Biochemist: The target is a helix-turn-helix protein from the PVC group.

Target sequence: MPPAAPKFDFSVLRTLRDQHELTLAALSEASGVSVGVISKLERNQQSAELDTLYRLARAFGLSATDLLALCESELVHRTAEKTYRSGDFKFRQVKYANVVAHLGSAPAGAKVNRPEIHHDDTEVCWVTSGRLRVTLPHETVELGEGESIQFDAIQQHAYESLADSEFVILHLRKDKRY

Starting minibinder: MTPEEFDELMRRLHEAASEIQRRILRELAERYGANDEELREAADVIYAFFHRIFRGIEEWYRRQ

In silico complex, binder last:
């Protein structure tokens, strides 16, 4: 089935305004957008011009692309997991446009050979049982049960299982202001 | 390019994108008789289009 086109919902502007403790008048002053326009946008009574979204985003300390992403309304997305191995590491992967999640397991002594994946993503590794060693270019870290690490996935890295281990690995699109 | 220079570039590009957005929606409404629902659908397509472009420009800048 073809994917549904994204929809954009500007009621998130009210949520953001409330979170920043701003009145309509205060947001209007900070953004240069009239109160009437802001009020109509928050109620989805008109579409925003892209320049208007840019000005509102700056008032919230966001990039325009981040604000527009927050306004994007999507249907529930589902995918089937895929399994694969890397050496003695077993992975159950689910992949979406902005996140890839792995449930992984490995027996004691397993080592993932130097991965050739070079993505501009943030990687999180969270050990749910056992113990992993994570080797980065200038640092080696051991993680026990309940511990986690976050690092830039573009760096070369390796995993070694020091005990029979289970863990979660997330690859997230890098959060950038510009 | 400095972050300040990039911010000014993005400001100008959003102004230009707004001009294109206004023209597309005006043509749909005035020349082709699009109703409010059709205009909302078109606006969503336009948002998706420019969102992809501006995210791409941000990614390009990040690599500089």
């Amino acid at each position: 089935m073809p994917p549904a086109a994204p929809k954009f919902d500007f009621s998130v502007l009210r949520t953001l305004r409330d979170q920043h403790e701003l009145t309509l008048a205060a947001l209007s002053e900070a953004s240069g957008v009239s109160v009437g326009v802001i009020s109509k946008l928050e109620r989805n009574q008109q579409s925003a011009e892209l320049d208007t979204l840019y000005r509102l985003a700056r008032a919230f300390g966001l990039s325009a692309t981040d604000l527009l992403a927050l306004c994007e309304s999507e249907l529930v997305h589902r995918t089937a997991e895929k399994t694969y191995r890397s050496g003695d590491f077993k992975f159950r992967q689910v992949k979406y446009a902005n996140v890839v999640a792995h449930l992984g397991s490995a027996p004691a002594g397993a080592k993932v050979n130097r991965p050739e994946i070079h993505h501009d993503d943030t990687e999180v590794c969270w050990v749910t049982s056992g113990r992993l060693r994570v080797t980065l270019p200038h640092e080696t870290v051991e993680l026990g049960e309940g511990e986690s690490i976050q690092f830039d996935a573009i760096q070369q890295h390796a995993y070694e299982s020091l005990a029979d281990s289970e863990f979660v690995i997330l690859h997230l699109r890098k959060d950038k202001r510009y | 390019m400095t972050p300040e220079e990039f911010d000014e570039l993005m400001r100008r590009l959003h102004e230009a994108a707004s001009e294109i957005q206004r023209r597309i929606l005006r043509e749909l409404a005035e020349r082709y008789g699009a109703n409010d629902e059709e205009l909302r659908e078109a606006a969503d397509v336009i948002y998706a289009f420019f969102h992809r472009i501006f995210r791409g420009i941000e990614e390009w800048y990040r690599r500089q």

Structural biologist: Every structure and change in binding here is a computed prediction, unconfirmed by measurement.

Biochemist: Is the binder mutation F6I predicted to compromise binding relative to the starting design?

Structural biologist: Yes, it is, so F6 stays. This position is in the binder's first helix, and neither phenylalanine nor isoleucine keeps a steady contact with the target. The contacts don't explain the loss.

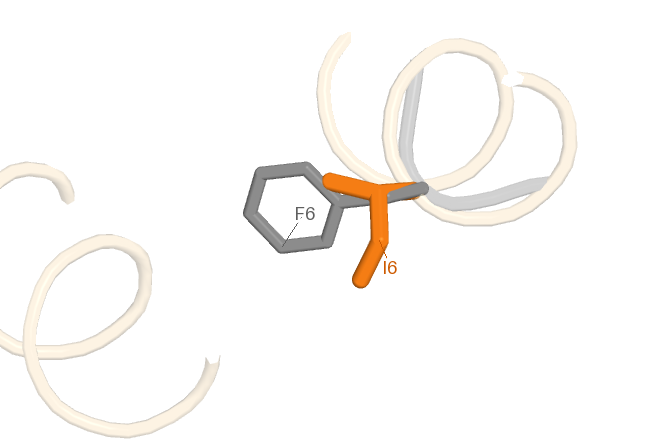
F6I, with the old binder laid onto the new pose, the old side chain gray and the new one orange; target residues, blue in close-ups, are too distant to appear here. Throughout, dashed lines are the polar contacts of just the one model drawn; the text goes by what most predictions agree on, which may be fewer bonds.

Biochemist: In the model, does R55D, in the second helix, tighten or loosen the complex?

Structural biologist: It loosens the modelled complex, and R55 stays. The arginine only grazes target T65, D66 and A69, and the aspartate variant can't be placed with confidence. Aspartate tends to weaken helices, which may contribute.

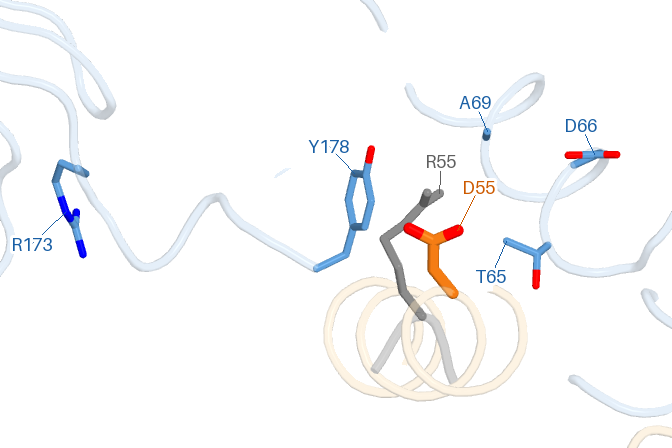
R55D with target T65, D66, A69, R173 and Y178.

Biochemist: Is the Y47L variant expected to be a poorer binder than the starting design?

Structural biologist: No, it is predicted to bind better and becomes the best design so far. From the second helix, tyrosine rests against target F8, F10, A48, L50, L53 and L68, and hydrogen-bonds to the backbone of A48. Leucine keeps only F8 and L50, but binder R40 gains a hydrogen bond to the backbone of target N44, and binder A48 meets target F8. A smaller hydrophobic side chain may let the helix settle more comfortably.

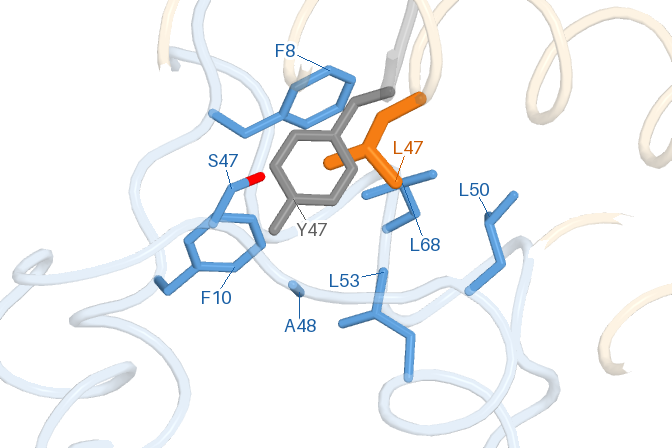
Y47L among target F8, F10, A48, L50, L53 and L68.

Biochemist: With L47 in place, how would you characterise the impact of R55E on the bound state?

Structural biologist: Its predicted stability is about the same, so R55 remains. Arginine lies against target T65 and R177. Glutamate keeps only T65, while binder R52 gains a salt bridge to target E72. A negative charge at 55 therefore seems tolerable, at least in this design.

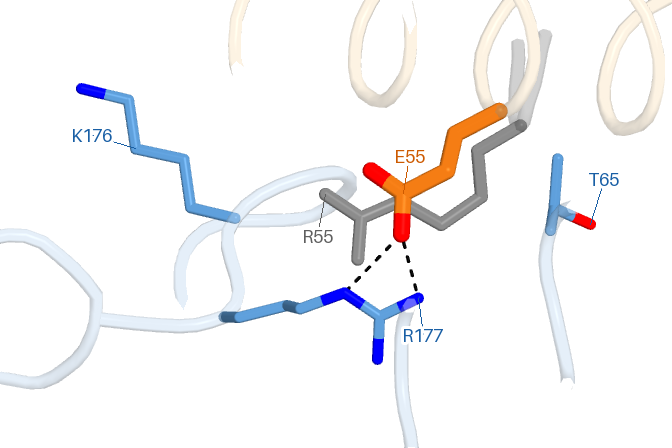
R55E beside target T65, K176 and R177.

Biochemist: Does A48Y compromise predicted binding relative to the best design so far?

Structural biologist: Yes, it does, and the alanine is kept. Both side chains reach from the second helix to P6 and F8 in a target loop. Tyrosine finds no new partner, although binder Q21 gains contact with target E49 and L50. I infer that a small residue fits better against this loop.

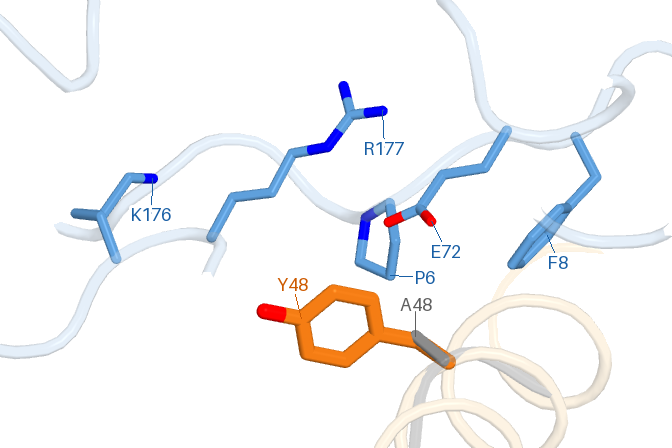
A48Y with target P6, F8, E72, K176 and R177.

Biochemist: Does H14D tighten or loosen the modelled complex?

Structural biologist: It loosens it greatly in the model and is dropped. Histidine, in the first helix, touches target L50, Y54 and A64, whereas aspartate reaches only L50. Binder D7 also loses its backbone hydrogen bond with target Y54, and target L50 loses its contact with binder A17 and its hydrogen bond from binder Q21. A short, charged group probably suits this largely nonpolar patch poorly.

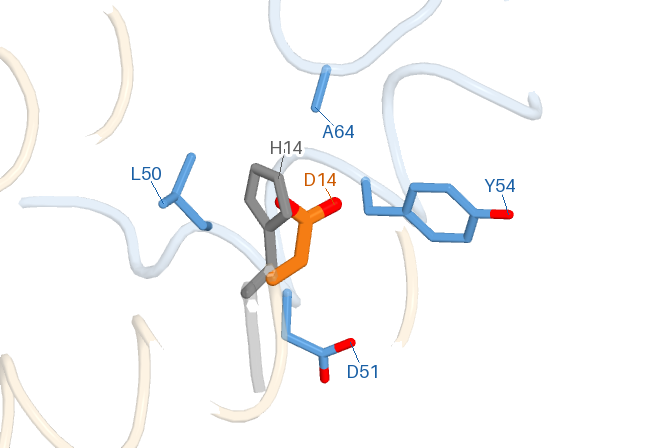
H14D with target L50, D51, Y54 and A64.

Biochemist: Is the F54K variant predicted to be a poorer binder than the best design so far?

Structural biologist: Yes, far poorer, so F54 stays. This second-helix phenylalanine only brushes target T65, and the lysine variant has no reliable placement, so the contacts can't account for the drop. The ring might support the binder's own hydrophobic packing.

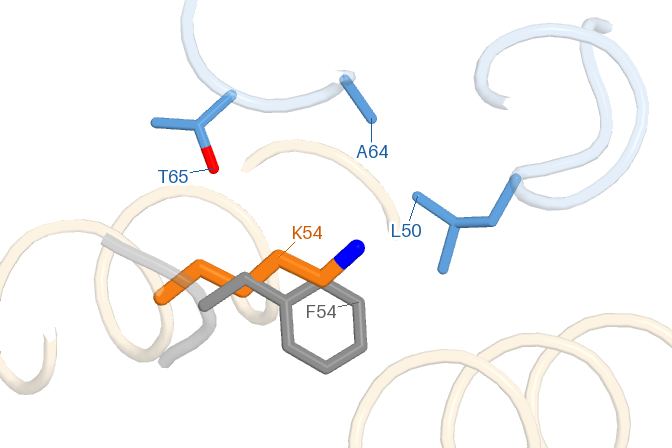
F54K near target L50, A64 and T65.

Biochemist: What does F50W do to the bound state?

Structural biologist: It is predicted to destabilise it, and F50 is retained. Either ring, projecting from the second helix, lies against target L50, but with tryptophan, binder A17 loses its contact with that leucine. The larger ring may disturb the fit around it.

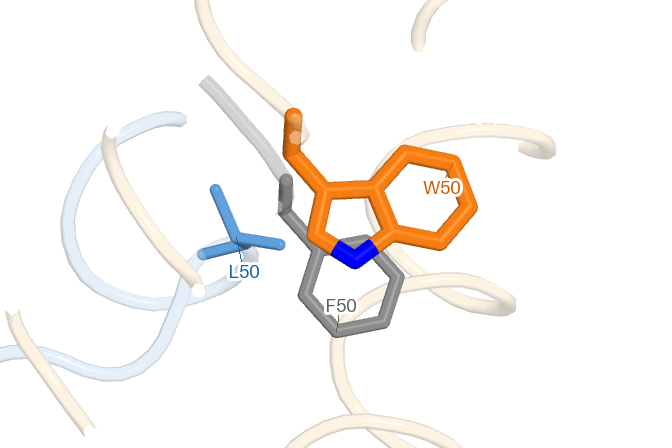
F50W against target L50.

Biochemist: Is S18N expected to compromise binding?

Structural biologist: Yes, severely, so the serine stays. From the first helix, it hydrogen-bonds to the backbone of target L50 and D51. Asparagine keeps those bonds and presses against both residues, and binder L47 gains contact with target L53. However, binder H14 and A17 lose target L50, and binder D7 loses its bond with target Y54. The longer side chain may wedge the helix away.

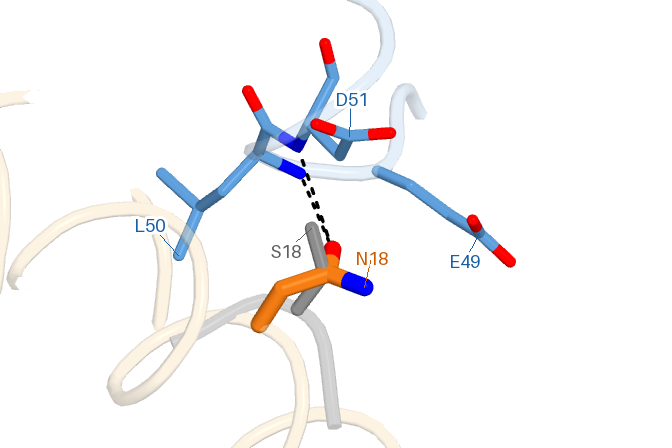
S18N beside target E49, L50 and D51.

Biochemist: In the model, does L47W tighten or loosen the complex?

Structural biologist: The modelled complex is much looser, and L47 stays. Leucine sits against target F8 and L50, while the tryptophan variant gives no trustworthy pose to compare. Together with the tyrosine result, this suggests that bulky rings fit here less well than leucine.

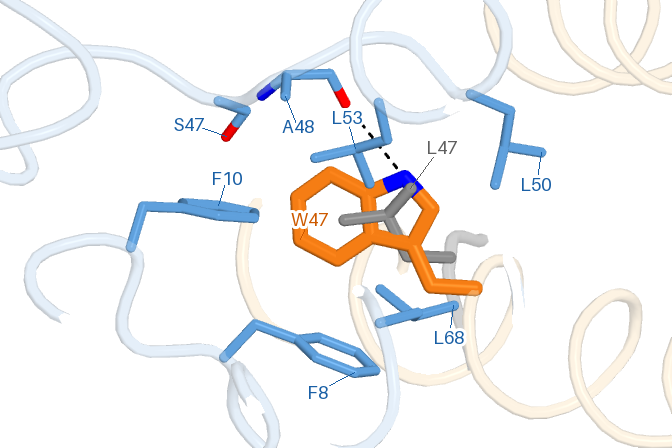
L47W among target F8, F10, A48, L50, L53 and L68.

Biochemist: Is the R11K variant a poorer binder in the predictions?

Structural biologist: No, it is predicted to be roughly equivalent, and R11 is kept. Both side chains extend from the first helix to lie on target Y54, and the variant adds a salt bridge between binder R52 and target D175. Either long, basic side chain seems able to cover the ring.

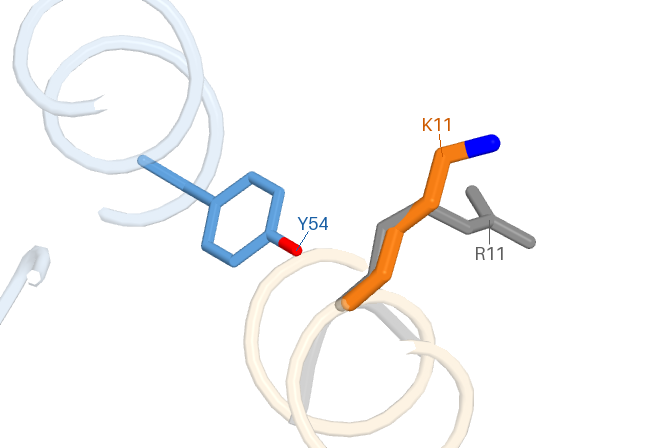
R11K against target Y54.

Biochemist: How would you characterise the effect of F50L on the bound state?

Structural biologist: The computed bound state is destabilised, so F50 remains. Like phenylalanine, the new leucine touches target L50. Binder S18 and Q21 gain contact with target E49, but binder E15 comes near the like-charged target D51, and binder D7 loses its backbone bond with target Y54. The smaller residue may let the binder shift unfavourably.

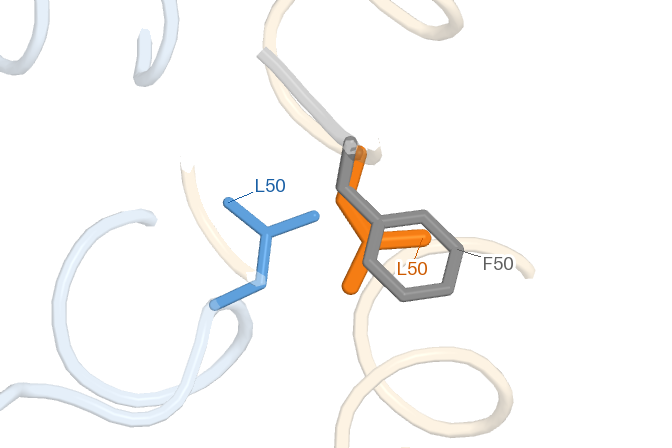
F50L beside target L50.

Biochemist: Does Q21M compromise predicted binding?

Structural biologist: Yes, and it isn't carried forward. Glutamine, in the first helix, hydrogen-bonds to the backbone of target A48 and L50. Methionine has no amide and merely skims target A48. Binder S18 gains a hydrogen bond and packing with target D51, while binder A17 loses target L50. The missing backbone bonds are the likeliest cost.

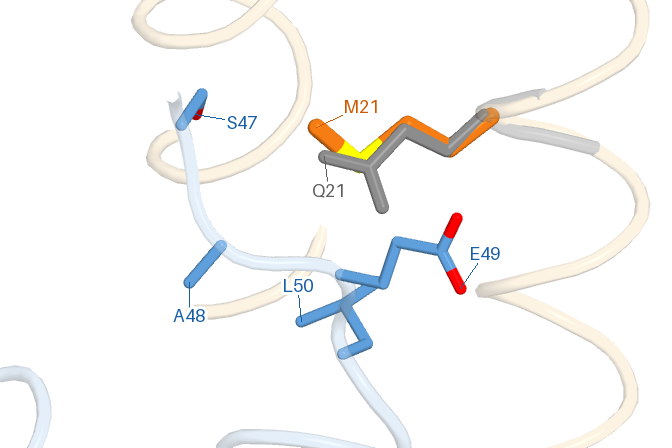
Q21M with target S47, A48, E49 and L50.

Biochemist: Is H14R computed to tighten or loosen the complex?

Structural biologist: It is computed to loosen it sharply and is discarded. Histidine touches target L50, Y54 and A64, but with arginine the pose is too uncertain to read. Since aspartate also fares badly, this patch seems to disfavour charge of either sign.

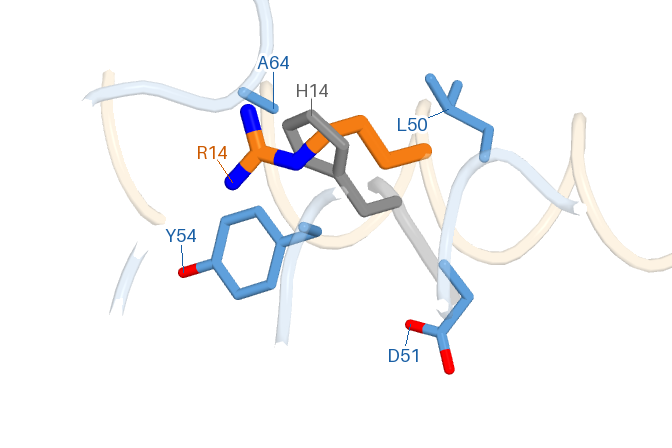
H14R with target L50, D51, Y54 and A64.

Biochemist: Is the H14W variant expected to be a poorer binder than the best design so far?

Structural biologist: No, it is predicted to be a better one, and W14 is carried forward with L47. Tryptophan keeps histidine's contacts with target L50, Y54 and A64 and extends to T65 and L68. Binder S18 gains packing against target L50 and D51, plus a hydrogen bond to D51. Binder D7, A17 and H51 lose their links to target Y54, L50 and T65, respectively. The broad, uncharged ring probably buries enough nonpolar surface to outweigh those losses.

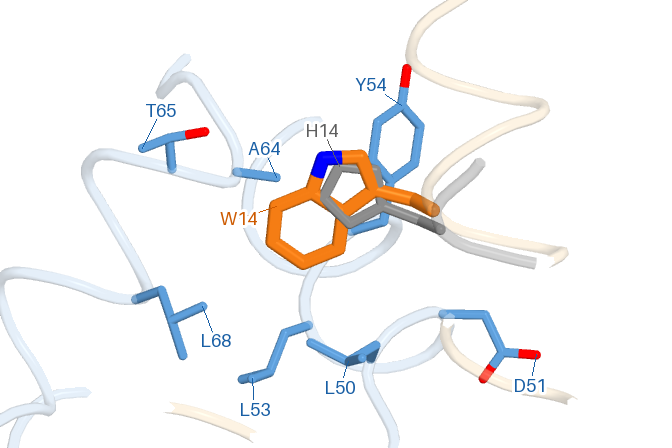
H14W among target L50, D51, L53, Y54, A64, T65 and L68.

Biochemist: What impact does D44Y have on the bound state of that design?

Structural biologist: It is destabilised in the prediction, so D44 stays. This second-helix aspartate lies against target K7 and F8. Tyrosine adds P6, and binder H51 gains packing and a hydrogen bond with target T65. But binder R40 loses its hydrogen bond to the backbone of target F8, and binder L47 loses target L68. Extra bulk at this loop may displace more useful contacts.

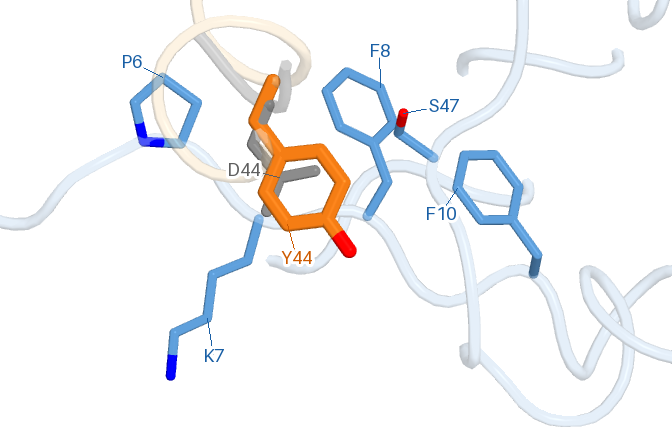
D44Y with target P6, K7, F8, F10 and S47.

Biochemist: Is F50I predicted to compromise binding relative to the best design so far?

Structural biologist: Yes, heavily, and F50 is kept. Isoleucine still touches target L50, so the contacts don't explain this step. With tryptophan and leucine also falling short, I suspect the position needs phenylalanine's particular size and flat shape.

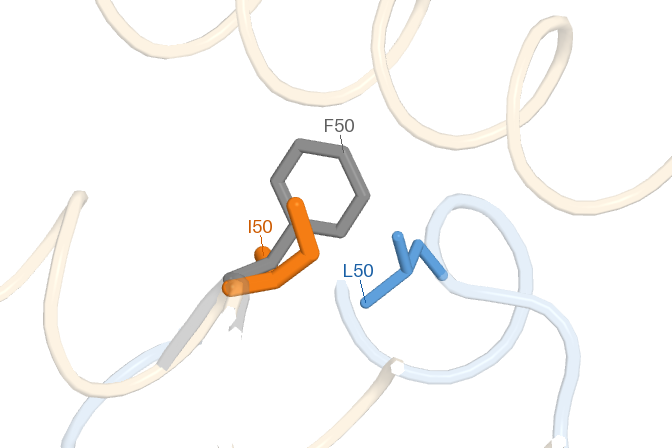
F50I beside target L50, with the old binder laid onto the new pose.

Biochemist: In the model, does H51L tighten or loosen the complex?

Structural biologist: It tightens the modelled complex and is adopted. Histidine, in the second helix, rests on target L68 and A69 and hydrogen-bonds to target E72. Leucine gives up that bond and keeps both nonpolar contacts. A hydrophobic side chain probably matches those two residues better and costs less to remove from water.

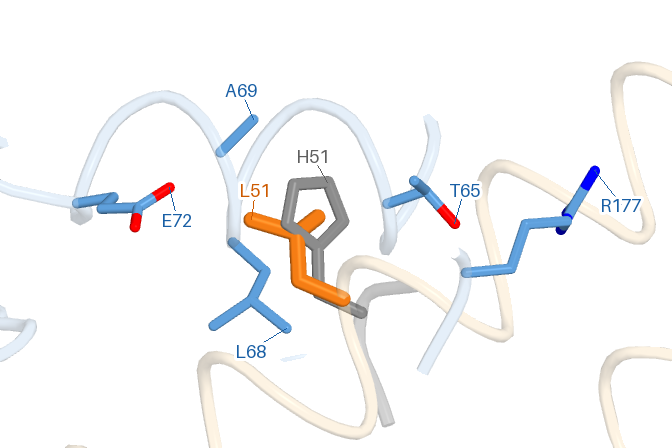
H51L with target T65, L68, A69, E72 and R177.

Biochemist: Which design comes out best overall?

Structural biologist: The one carrying Y47L, H14W and H51L. It is predicted to bind far better than the starting design, and its interface is modelled with confidence.

Final sequence: MTPEEFDELMRRLWEAASEIQRRILRELAERYGANDEELREAADVILAFFLRIFRGIEEWYRRQ

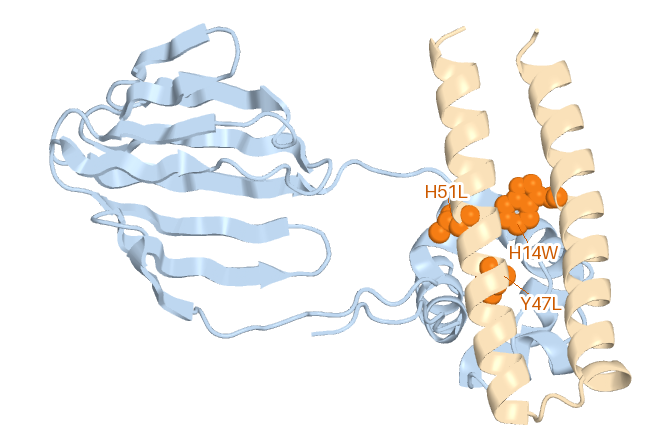
The whole final complex, with the target pale blue, the binder pale orange and the side chains changed by H14W, Y47L and H51L as orange spheres.

Biochemist: What does this target want from a binder?

Structural biologist: The predictions favour well-fitted hydrophobic side chains around target F8, L50 and L68. On the binder, that means tryptophan at 14, spanning target L50, Y54 and A64, leucines at 47 and 51, and phenylalanine at 50. Beside them, they favour a small serine at 18 and a glutamine at 21, both hydrogen-bonding to the target's backbone between A48 and D51. Against the target loop from P6 to F8, the binder's compact D44 and A48 do better than tyrosine. The final model also has salt bridges from binder R22 to target E49 and D51, and from binder R52 to target E72, though no step tests them.

On the binder, the predictions argue against charge at 14, extra bulk at 18, losing the amide at 21, and large rings at 44, 47 or 48. They also caution against replacing F6 or F54 just because they make little or no contact with the target. Lysine at 11 and glutamate at 55 are tolerated, whereas aspartate at 55 is disfavoured. Above all, they favour a side chain whose size and polarity fit its site, even when another would touch more of the target.